A phenylalanine on one of the target's strands, together with a tyrosine and a valine, gave this otherwise largely polar site a hydrophobic patch. The target was the C-terminal domain of a GreA/GreB transcription elongation factor from Owenweeksia hongkongensis, and the binder was a helical, 94-residue minibinder. All structures and binding outcomes here were computed, and none was measured.

Target sequence: MNKKELFENLNSILENKISILKEAFAEKREDLLSESKSTAGDKHETGRAMIQLEQEKLSSQLVQLQKQRDMLIRINPKKQCNTVQMGALVETDKGAYFISTGLGQIKHEGSLIFAIAPTSPVAQAMLGKSVNDTFEFNSTKQTIHSIA

Starting binder sequence: MRYSEENLNAIERLLEEIMERLVEMSEEELEEAIEEVEERREEGQVFADEKAQDLFTDFRMLVHFAIKGEDPEIMRKGGKEFLKEARRVLRELR

Predicted starting complex, target first:
């Protein structure tokens, strides 16, 4: 498993998600301007309110994704980790985890990896542990085989 | 941000149905269940909330372990623990 390539893949995935939301936000902004120009009255004021609500939801989601990107870019993917910590790639007898942001299950080079935030419950169960240590989450016990 | 109660209730029911049958579902059924959960998340725009992301990652982990043939008794216990946390998280989003 190449941690640098995984890191670059995660960056690409996150930037794509951000780009999609930015496009959706821009589309709703154009819808709002079009609605404002062409009509006045109760019926069209309700339509503007609906567009504005969706725009606020998209903005909130965009802020959250941008926070995740900001966390991700602080990782040095070339740093060798010997304990479970931010930036560690952890392989267990049951799975592989990258302690970074909560992007979830990612397929990389045919392998499934769980990108998890250090604050997540599963990460908290393994933080600070070393190779050959065990941890338990949702009744499933795992043994750490490697940390990179 | 507040999410639709109707959407959150639909997600909660779906997660409950999947966890009740987790050890009995085929890999194909589990993959279909994942897709349905993701569709509901996108409809409700739940994917950006940090606690929701953690919860759905935990969901994917349990499904992954089930596909890999983890001990059914461990999976049943894990599913119950997951649902307890899922209900807590989804309630907080309401």
């Amino acid at each position: 498993m190449n941690k640098k390539e995984l890191f670059e893949n995660l960056n690409s995935i996150l930037e794509n998600k951000i780009s999609i939301l930015k496009e959706a936000f821009a589309e709703k902004r154009e819808d709002l301007l079009s609605e404002s120009k062409s009509t006045a009255g109760d019926k069209h004021e309700t339509g503007r309110a609906m567009i504005q609500l969706e725009q606020e939801k998209l903005s909130s989601q965009l802020v959250q994704l941008q926070k995740q990107r900001d966390m991700l870019i602080r990782i040095n993917p070339k740093k060798q980790c010997n304990t479970v910590q931010m930036g560690a790639l952890v392989e267990t007898d049951k799975g592989a985890y990258f302690i970074s942001t909560g992007l979830g299950q990612i397929k990389h080079e045919g392998s499934l990896i769980f990108a998890i935030a250090p604050t997540s419950p599963v990460a908290q169960a393994m933080l600070g542990k070393s190779v050959n240590d065990t941890f338990e989450f949702n009744s499933t016990k795992q043994t750490i085989h490697s940390i990179a | 941000m507040r999410y639709s109660e109707e959407n959150l209730n639909a997600i909660e029911r779906l997660l409950e149905e999947i966890m009740e049958r987790l050890v009995e579902m085929s890999e194909e059924e589990l993959e279909e269940a994942i897709e349905e959960v993701e569709e509901r998340r996108e409809e409700g725009q739940v994917f950006a909330d940090e606690k929701a992301q953690d919860l759905f990652t935990d969901f994917r982990m349990l499904v992954h372990f089930a596909i890999k043939g983890e001990d059914p008794e461990i999976m049943r216990k894990g599913g119950k623990e997951f649902l307890k946390e899922a209900r807590r998280v989804l309630r907080e989003l309401r």

The binder began with helix 3 lying across the site and helix 4 beside the target's N138, S139 and T140. Each design was made from the best one so far, the incumbent, and compared with it. Edits always refer to binder residues.

## Design 1: G78P/F82Y

The thing to know about G78P/F82Y was that it greatly weakened the predicted interaction. In helix 4, G78 had only grazed the target's N138 and S139, and proline pressed against both. Tyrosine lost the faint contact F82 had made with target N138. The binder shifted, and its M61 left target Y97. Proline lacks the backbone NH a helix needs, so distortion was a plausible cause.

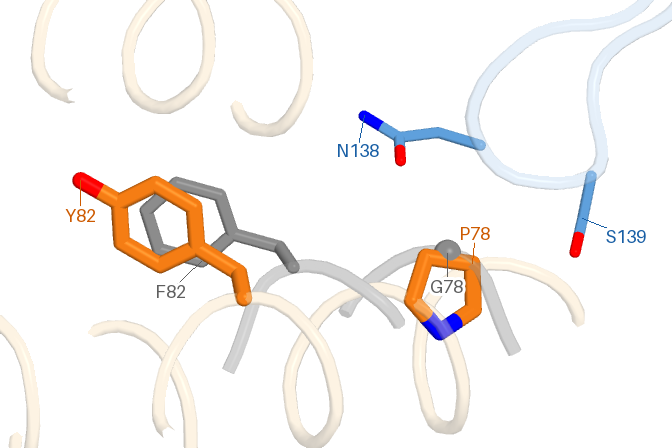
G78P/F82Y beside target N138 and S139, with old side chains in gray, new ones in orange and target residues in blue. Here and below, any dashes link polar atoms that lie close in one sampled model; only those that persist from model to model count as bonds in the text.

## Design 2: E81L/F82E

Given E81L/F82E, the model expected sharply diminished binding. The binder's E81 had hydrogen-bonded to both the side chain and backbone of target S139, whereas leucine could only rest against target N138. The new E82 bonded to that asparagine, apparently without making up for the loss of either the serine bonds or the phenylalanine.

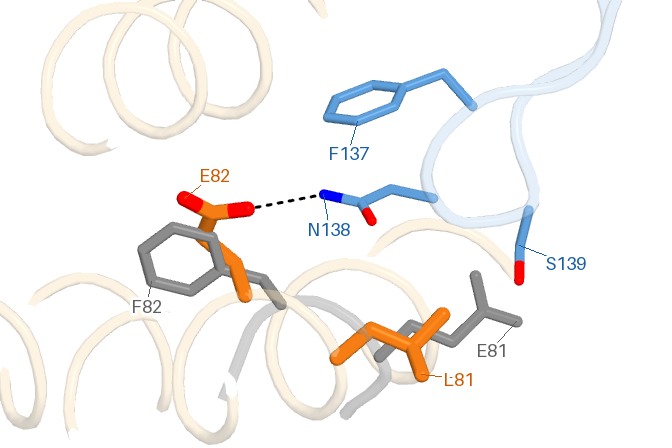
E81L/F82E near target F137, N138 and S139.

## Design 3: Q45I/Q53K/H64F

Incorporating Q45I/Q53K/H64F was predicted to reduce affinity severely. The binder's loop residue Q45 had hydrogen-bonded to target Q61, and isoleucine found no lasting partner. In helix 3, K53 preserved the bond to target Q68, while F64 added target L112 to the histidine's contact with target F114. The lost loop bonds offered one explanation, though the edits were not separated.

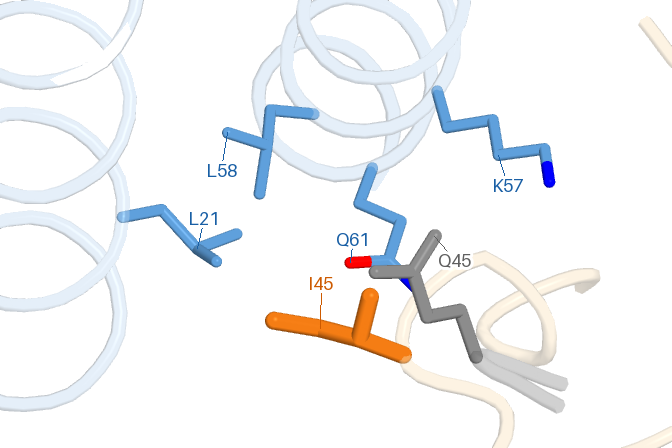
Q45I with target L21, K57, L58 and Q61.

## Design 4: R60Q/M61I

When R60Q/M61I was assessed, it outperformed the incumbent in predicted binding and replaced it. Both positions lay in helix 3. Isoleucine retained the methionine's contacts with target Y97, F114 and V122 and added F137, suggesting that a branched, less flexible side chain suited this hydrophobic patch. R60 had hydrogen-bonded to target Q105, and the shorter glutamine bonded to that residue's backbone. The binder's H64 also gained a bond to the backbone of target K94. Either edit could have driven the gain.

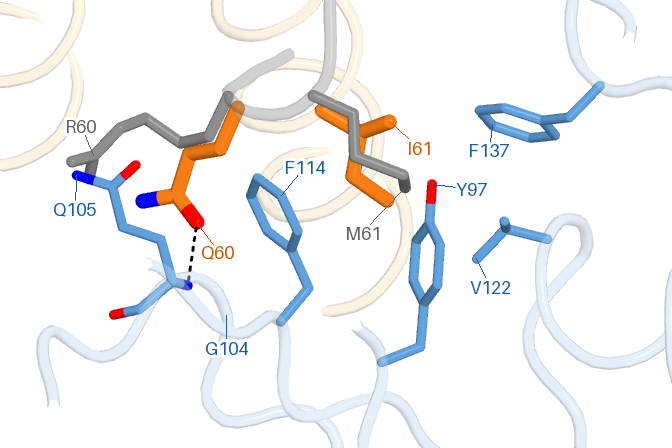
R60Q/M61I among target Y97, G104, Q105, F114, V122 and F137.

## Design 5: E50K/D54A/E70D

E50K/D54A/E70D left the predicted interaction essentially alone and was not kept. Binder position 50 was marginal with either charge. Alanine gave up most of D54's packing against target S120, while the shorter acid at loop position 70 still formed the salt bridge to target K94. These peripheral positions appeared tolerant.

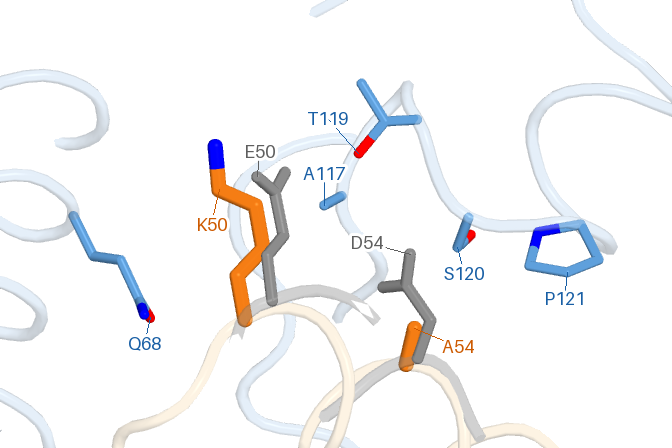
D54A and E50K near target Q68, A117, T119, S120 and P121.

## Design 6: E50Q/E81R/F82A

With E50Q/E81R/F82A, the model expected diminished binding. The binder's Q50 gained a hydrogen bond to target Q68. R81 still bonded to target S139 but lost the glutamate's backbone bond and its packing on target N138, perhaps because arginine cannot accept a bond from a backbone NH. A82, like the phenylalanine, hardly reached the target, so any cost there may have arisen within the binder.

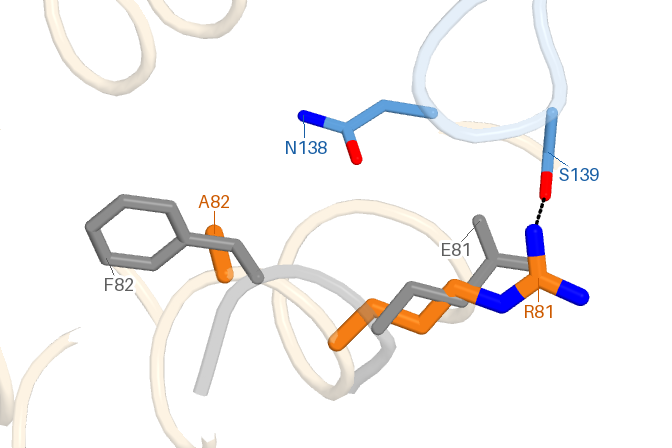
E81R and F82A beside target N138 and S139.

## Design 7: D58F/F65S/K77Q

Incorporating D58F/F65S/K77Q did not appreciably alter predicted affinity, and the incumbent stayed. In helix 3, F58 extended the aspartate's contact with target F137 to N138, while S65 abandoned the phenylalanine's contacts with target K94, T140 and Q142. Binder position 77 remained at the fringe of target S139. One aromatic ring may have compensated for the other, or neither mattered much.

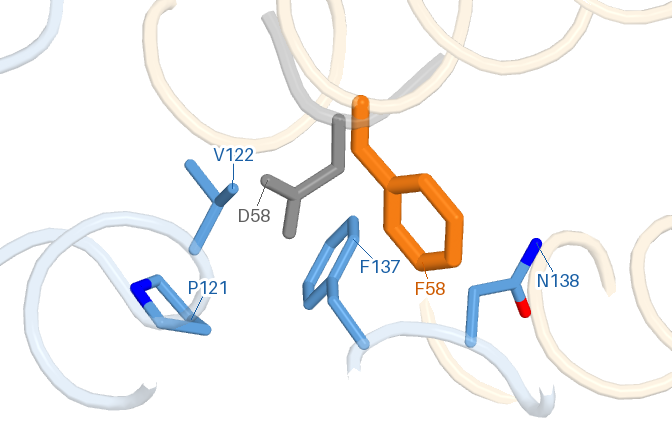
D58F near target P121, V122, F137 and N138.

## Design 8: Q53A/E70I

On assessment, Q53A/E70I performed like the incumbent in the model and was set aside. Alanine dropped the hydrogen bond to target Q68, and isoleucine replaced the salt bridge to target K94 with simple packing. Neither polar contact seemed essential, as is common where water competes for exposed groups.

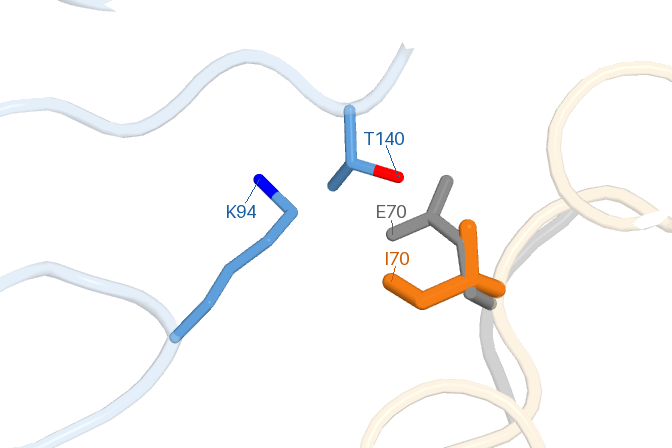
E70I with target K94 and T140.

## Design 9: T57I/I74T

The thing to know about T57I/I74T was that it strengthened the predicted interaction, making it the new incumbent. The binder's T57 had lain against target G104, and isoleucine covered G102 as well. Glycines leave their backbone exposed, which may have suited a larger nonpolar side chain. In helix 4, T74 kept the isoleucine's contacts with target S139 and T140 while bringing a hydroxyl to that polar surface. The individual contributions remained unresolved.

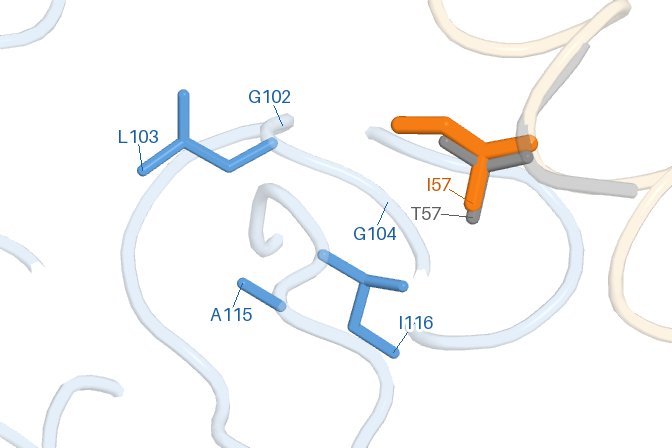
T57I against target G102, L103, G104, A115 and I116.

## Design 10: F47Y/K77E

Given F47Y/K77E, the model expected essentially unaltered binding, so the incumbent stood. In the binder's loop, tyrosine kept the ring's packing on target Q61 and added a hydrogen bond to it, without evident benefit. Binder position 77 only brushed target S139 with either charge.

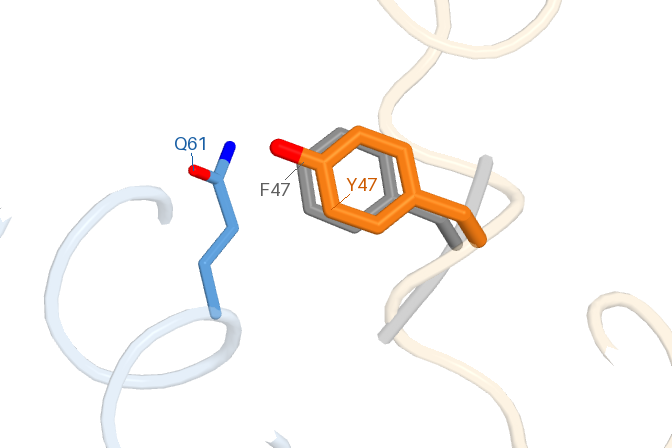
F47Y beside target Q61.

## Design 11: D58L/G78H

Incorporating D58L/G78H cut predicted affinity heavily. Leucine touched target F137 much as the aspartate had. Histidine, where glycine had made little contact, hydrogen-bonded to target T140 and the backbone of N138. However, the binder's I61 lost target Y97, and its L62 lost target N138. Bulk at position 78 may have levered helix 3 out of place, at a cost the new bonds could not repay.

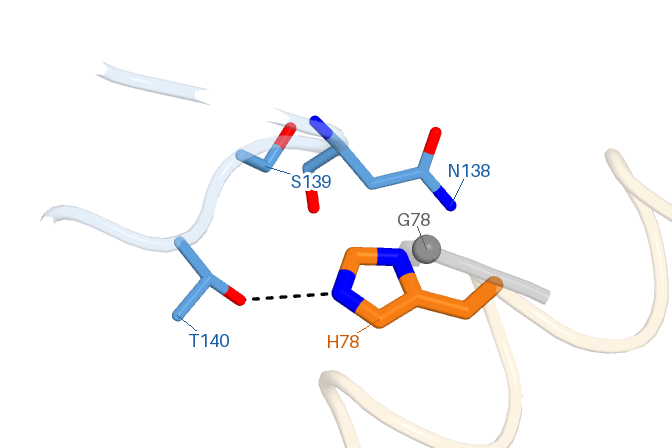
G78H with target N138, S139 and T140.

## Design 12: I57L/T74H

Once assessed, I57L/T74H fell far short of the incumbent in predicted binding. Leucine turned from target G102 and G104 toward F114, I116 and V122. Histidine loosened the threonine's contacts with target S139 and T140, and the binder's E81 stopped packing on target N138. Side-chain shape at 57, size at 74, or both could have been responsible.

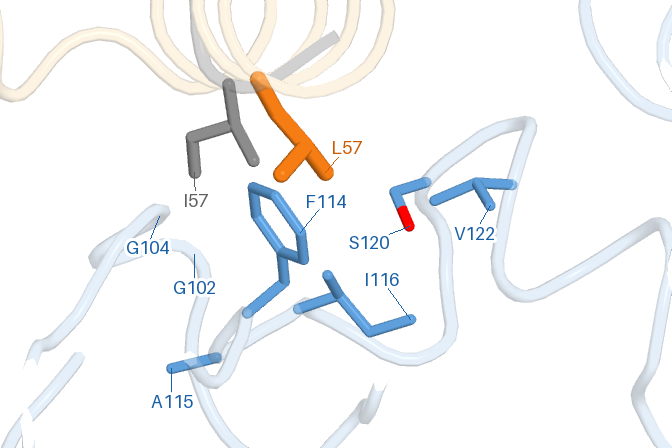
I57L among target G102, G104, F114, A115, I116, S120 and V122.

## Design 13: F47L/I57T/G78A

F47L/I57T/G78A weakened the predicted interaction. Leucine lost the phenylalanine's contact with target Q61, and the return to threonine uncovered target G102. A78 packed against and hydrogen-bonded to target N138, but the binder's T74 came away from target S139 and T140. Even a methyl group at 78 may have been awkward, although the other lost contacts could also have explained the decline.

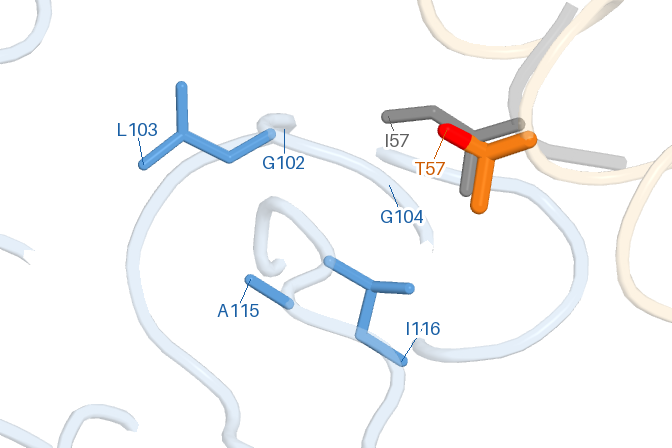
I57T near target G102, L103, G104, A115 and I116.

## Design 14: A48G/E70L/G78W

For A48G/E70L/G78W, the model expected greatly diminished binding. G48 gave up the alanine's packing on target S60 and Q61, and L70 lost the salt bridge to target K94. Tryptophan settled against target F137 and N138, while the binder's I61 and L62 lost the same contacts as in the G78H design. That repetition pointed toward crowding at position 78.

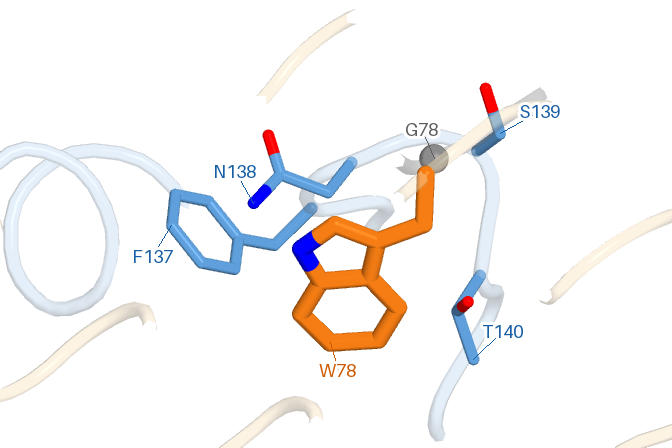
G78W against target F137, N138, S139 and T140.

## Design 15: E70L/F82D

Incorporating E70L/F82D was predicted to reduce affinity steeply. Leucine traded the salt bridge to target K94 for packing on target T140, and the binder's I61 again lost target Y97. D82 remained barely within reach of target N138. Because an earlier design had tolerated losing the bridge, suspicion fell on F82D, which might have disturbed the binder's own packing. The direct contacts did not settle it.

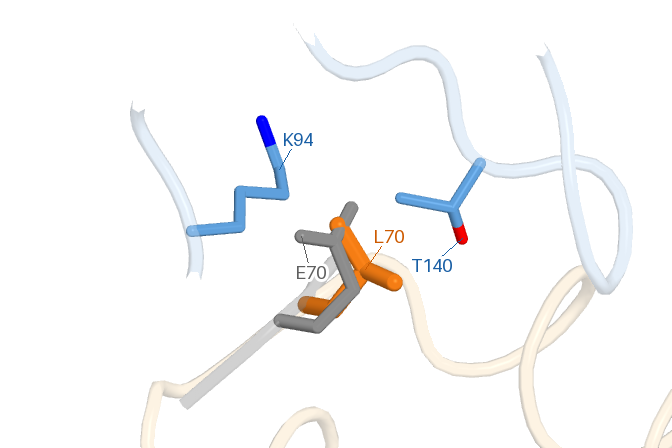
E70L with target K94 and T140.

## Design 16: E42N/G44A/Q53I

When assessed, E42N/G44A/Q53I outperformed the incumbent in predicted binding and succeeded it. In the incumbent, Q53 had hydrogen-bonded to target Q64, Q68 and the backbone of G102. Isoleucine shed those bonds and packed against target Q64 and G102, plausibly extending the nonpolar face of helix 3. Binder positions 42 and 44, in helix 2, had no persistent target contact before or after. Alanine favors helices more than glycine does, so an indirect contribution was also possible.

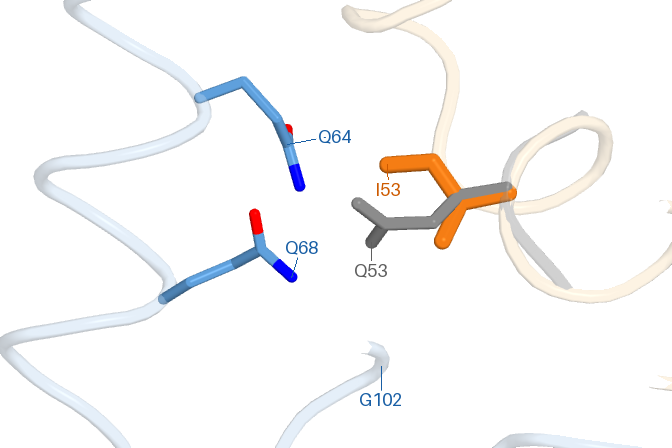
Q53I near target Q64, Q68 and G102.

## What the predictions favored

The best design overall carried E42N/G44A/Q53I/T57I/R60Q/M61I/I74T. Its predicted binding was far better than that of the starting binder, and its interface was modelled with confidence.

Final binder sequence: MRYSEENLNAIERLLEEIMERLVEMSEEELEEAIEEVEERRNEAQVFADEKAIDLFIDFQILVHFAIKGEDPETMRKGGKEFLKEARRVLRELR

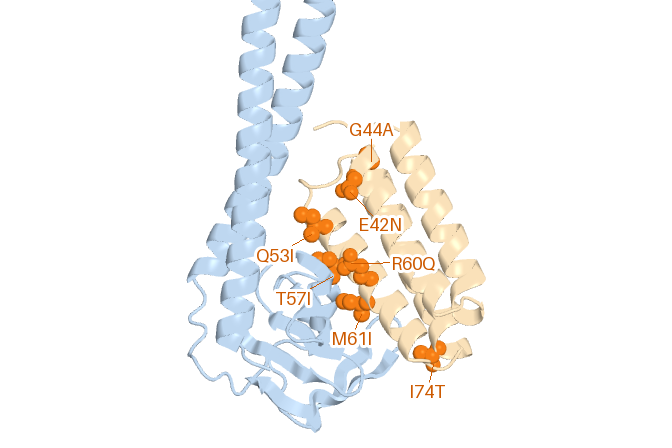
The final complex, with the target in pale blue, the binder in pale orange and side chains that differ from the start as orange spheres.

Although no edit was tested alone, the predictions favored branched hydrophobic side chains along binder helix 3: I53 against target Q64 and G102, I57 over target G102 and G104, and I61 in the patch formed by target Y97, F114, V122 and F137. Beside them, the binder's Q60 and H64 supplied polar groups for the backbones of target Q105 and K94, and its loop residues Q45, F47 and A48 lay along the target helix bearing K57, S60 and Q61.

Facing target N138, S139 and T140, the predictions favored a close-fitting helix 4, with a small T74, no side chain at 78 and a hydrogen-bond acceptor in E81. Binder positions 50, 54 and 77 looked more forgiving, and the salt bridge from E70 appeared optional. The changes to avoid were leucine at 57 combined with histidine at 74, and any replacement of the binder's G78, E81 or F82, since every design that altered one of those was predicted to bind more weakly, even when it made new contacts.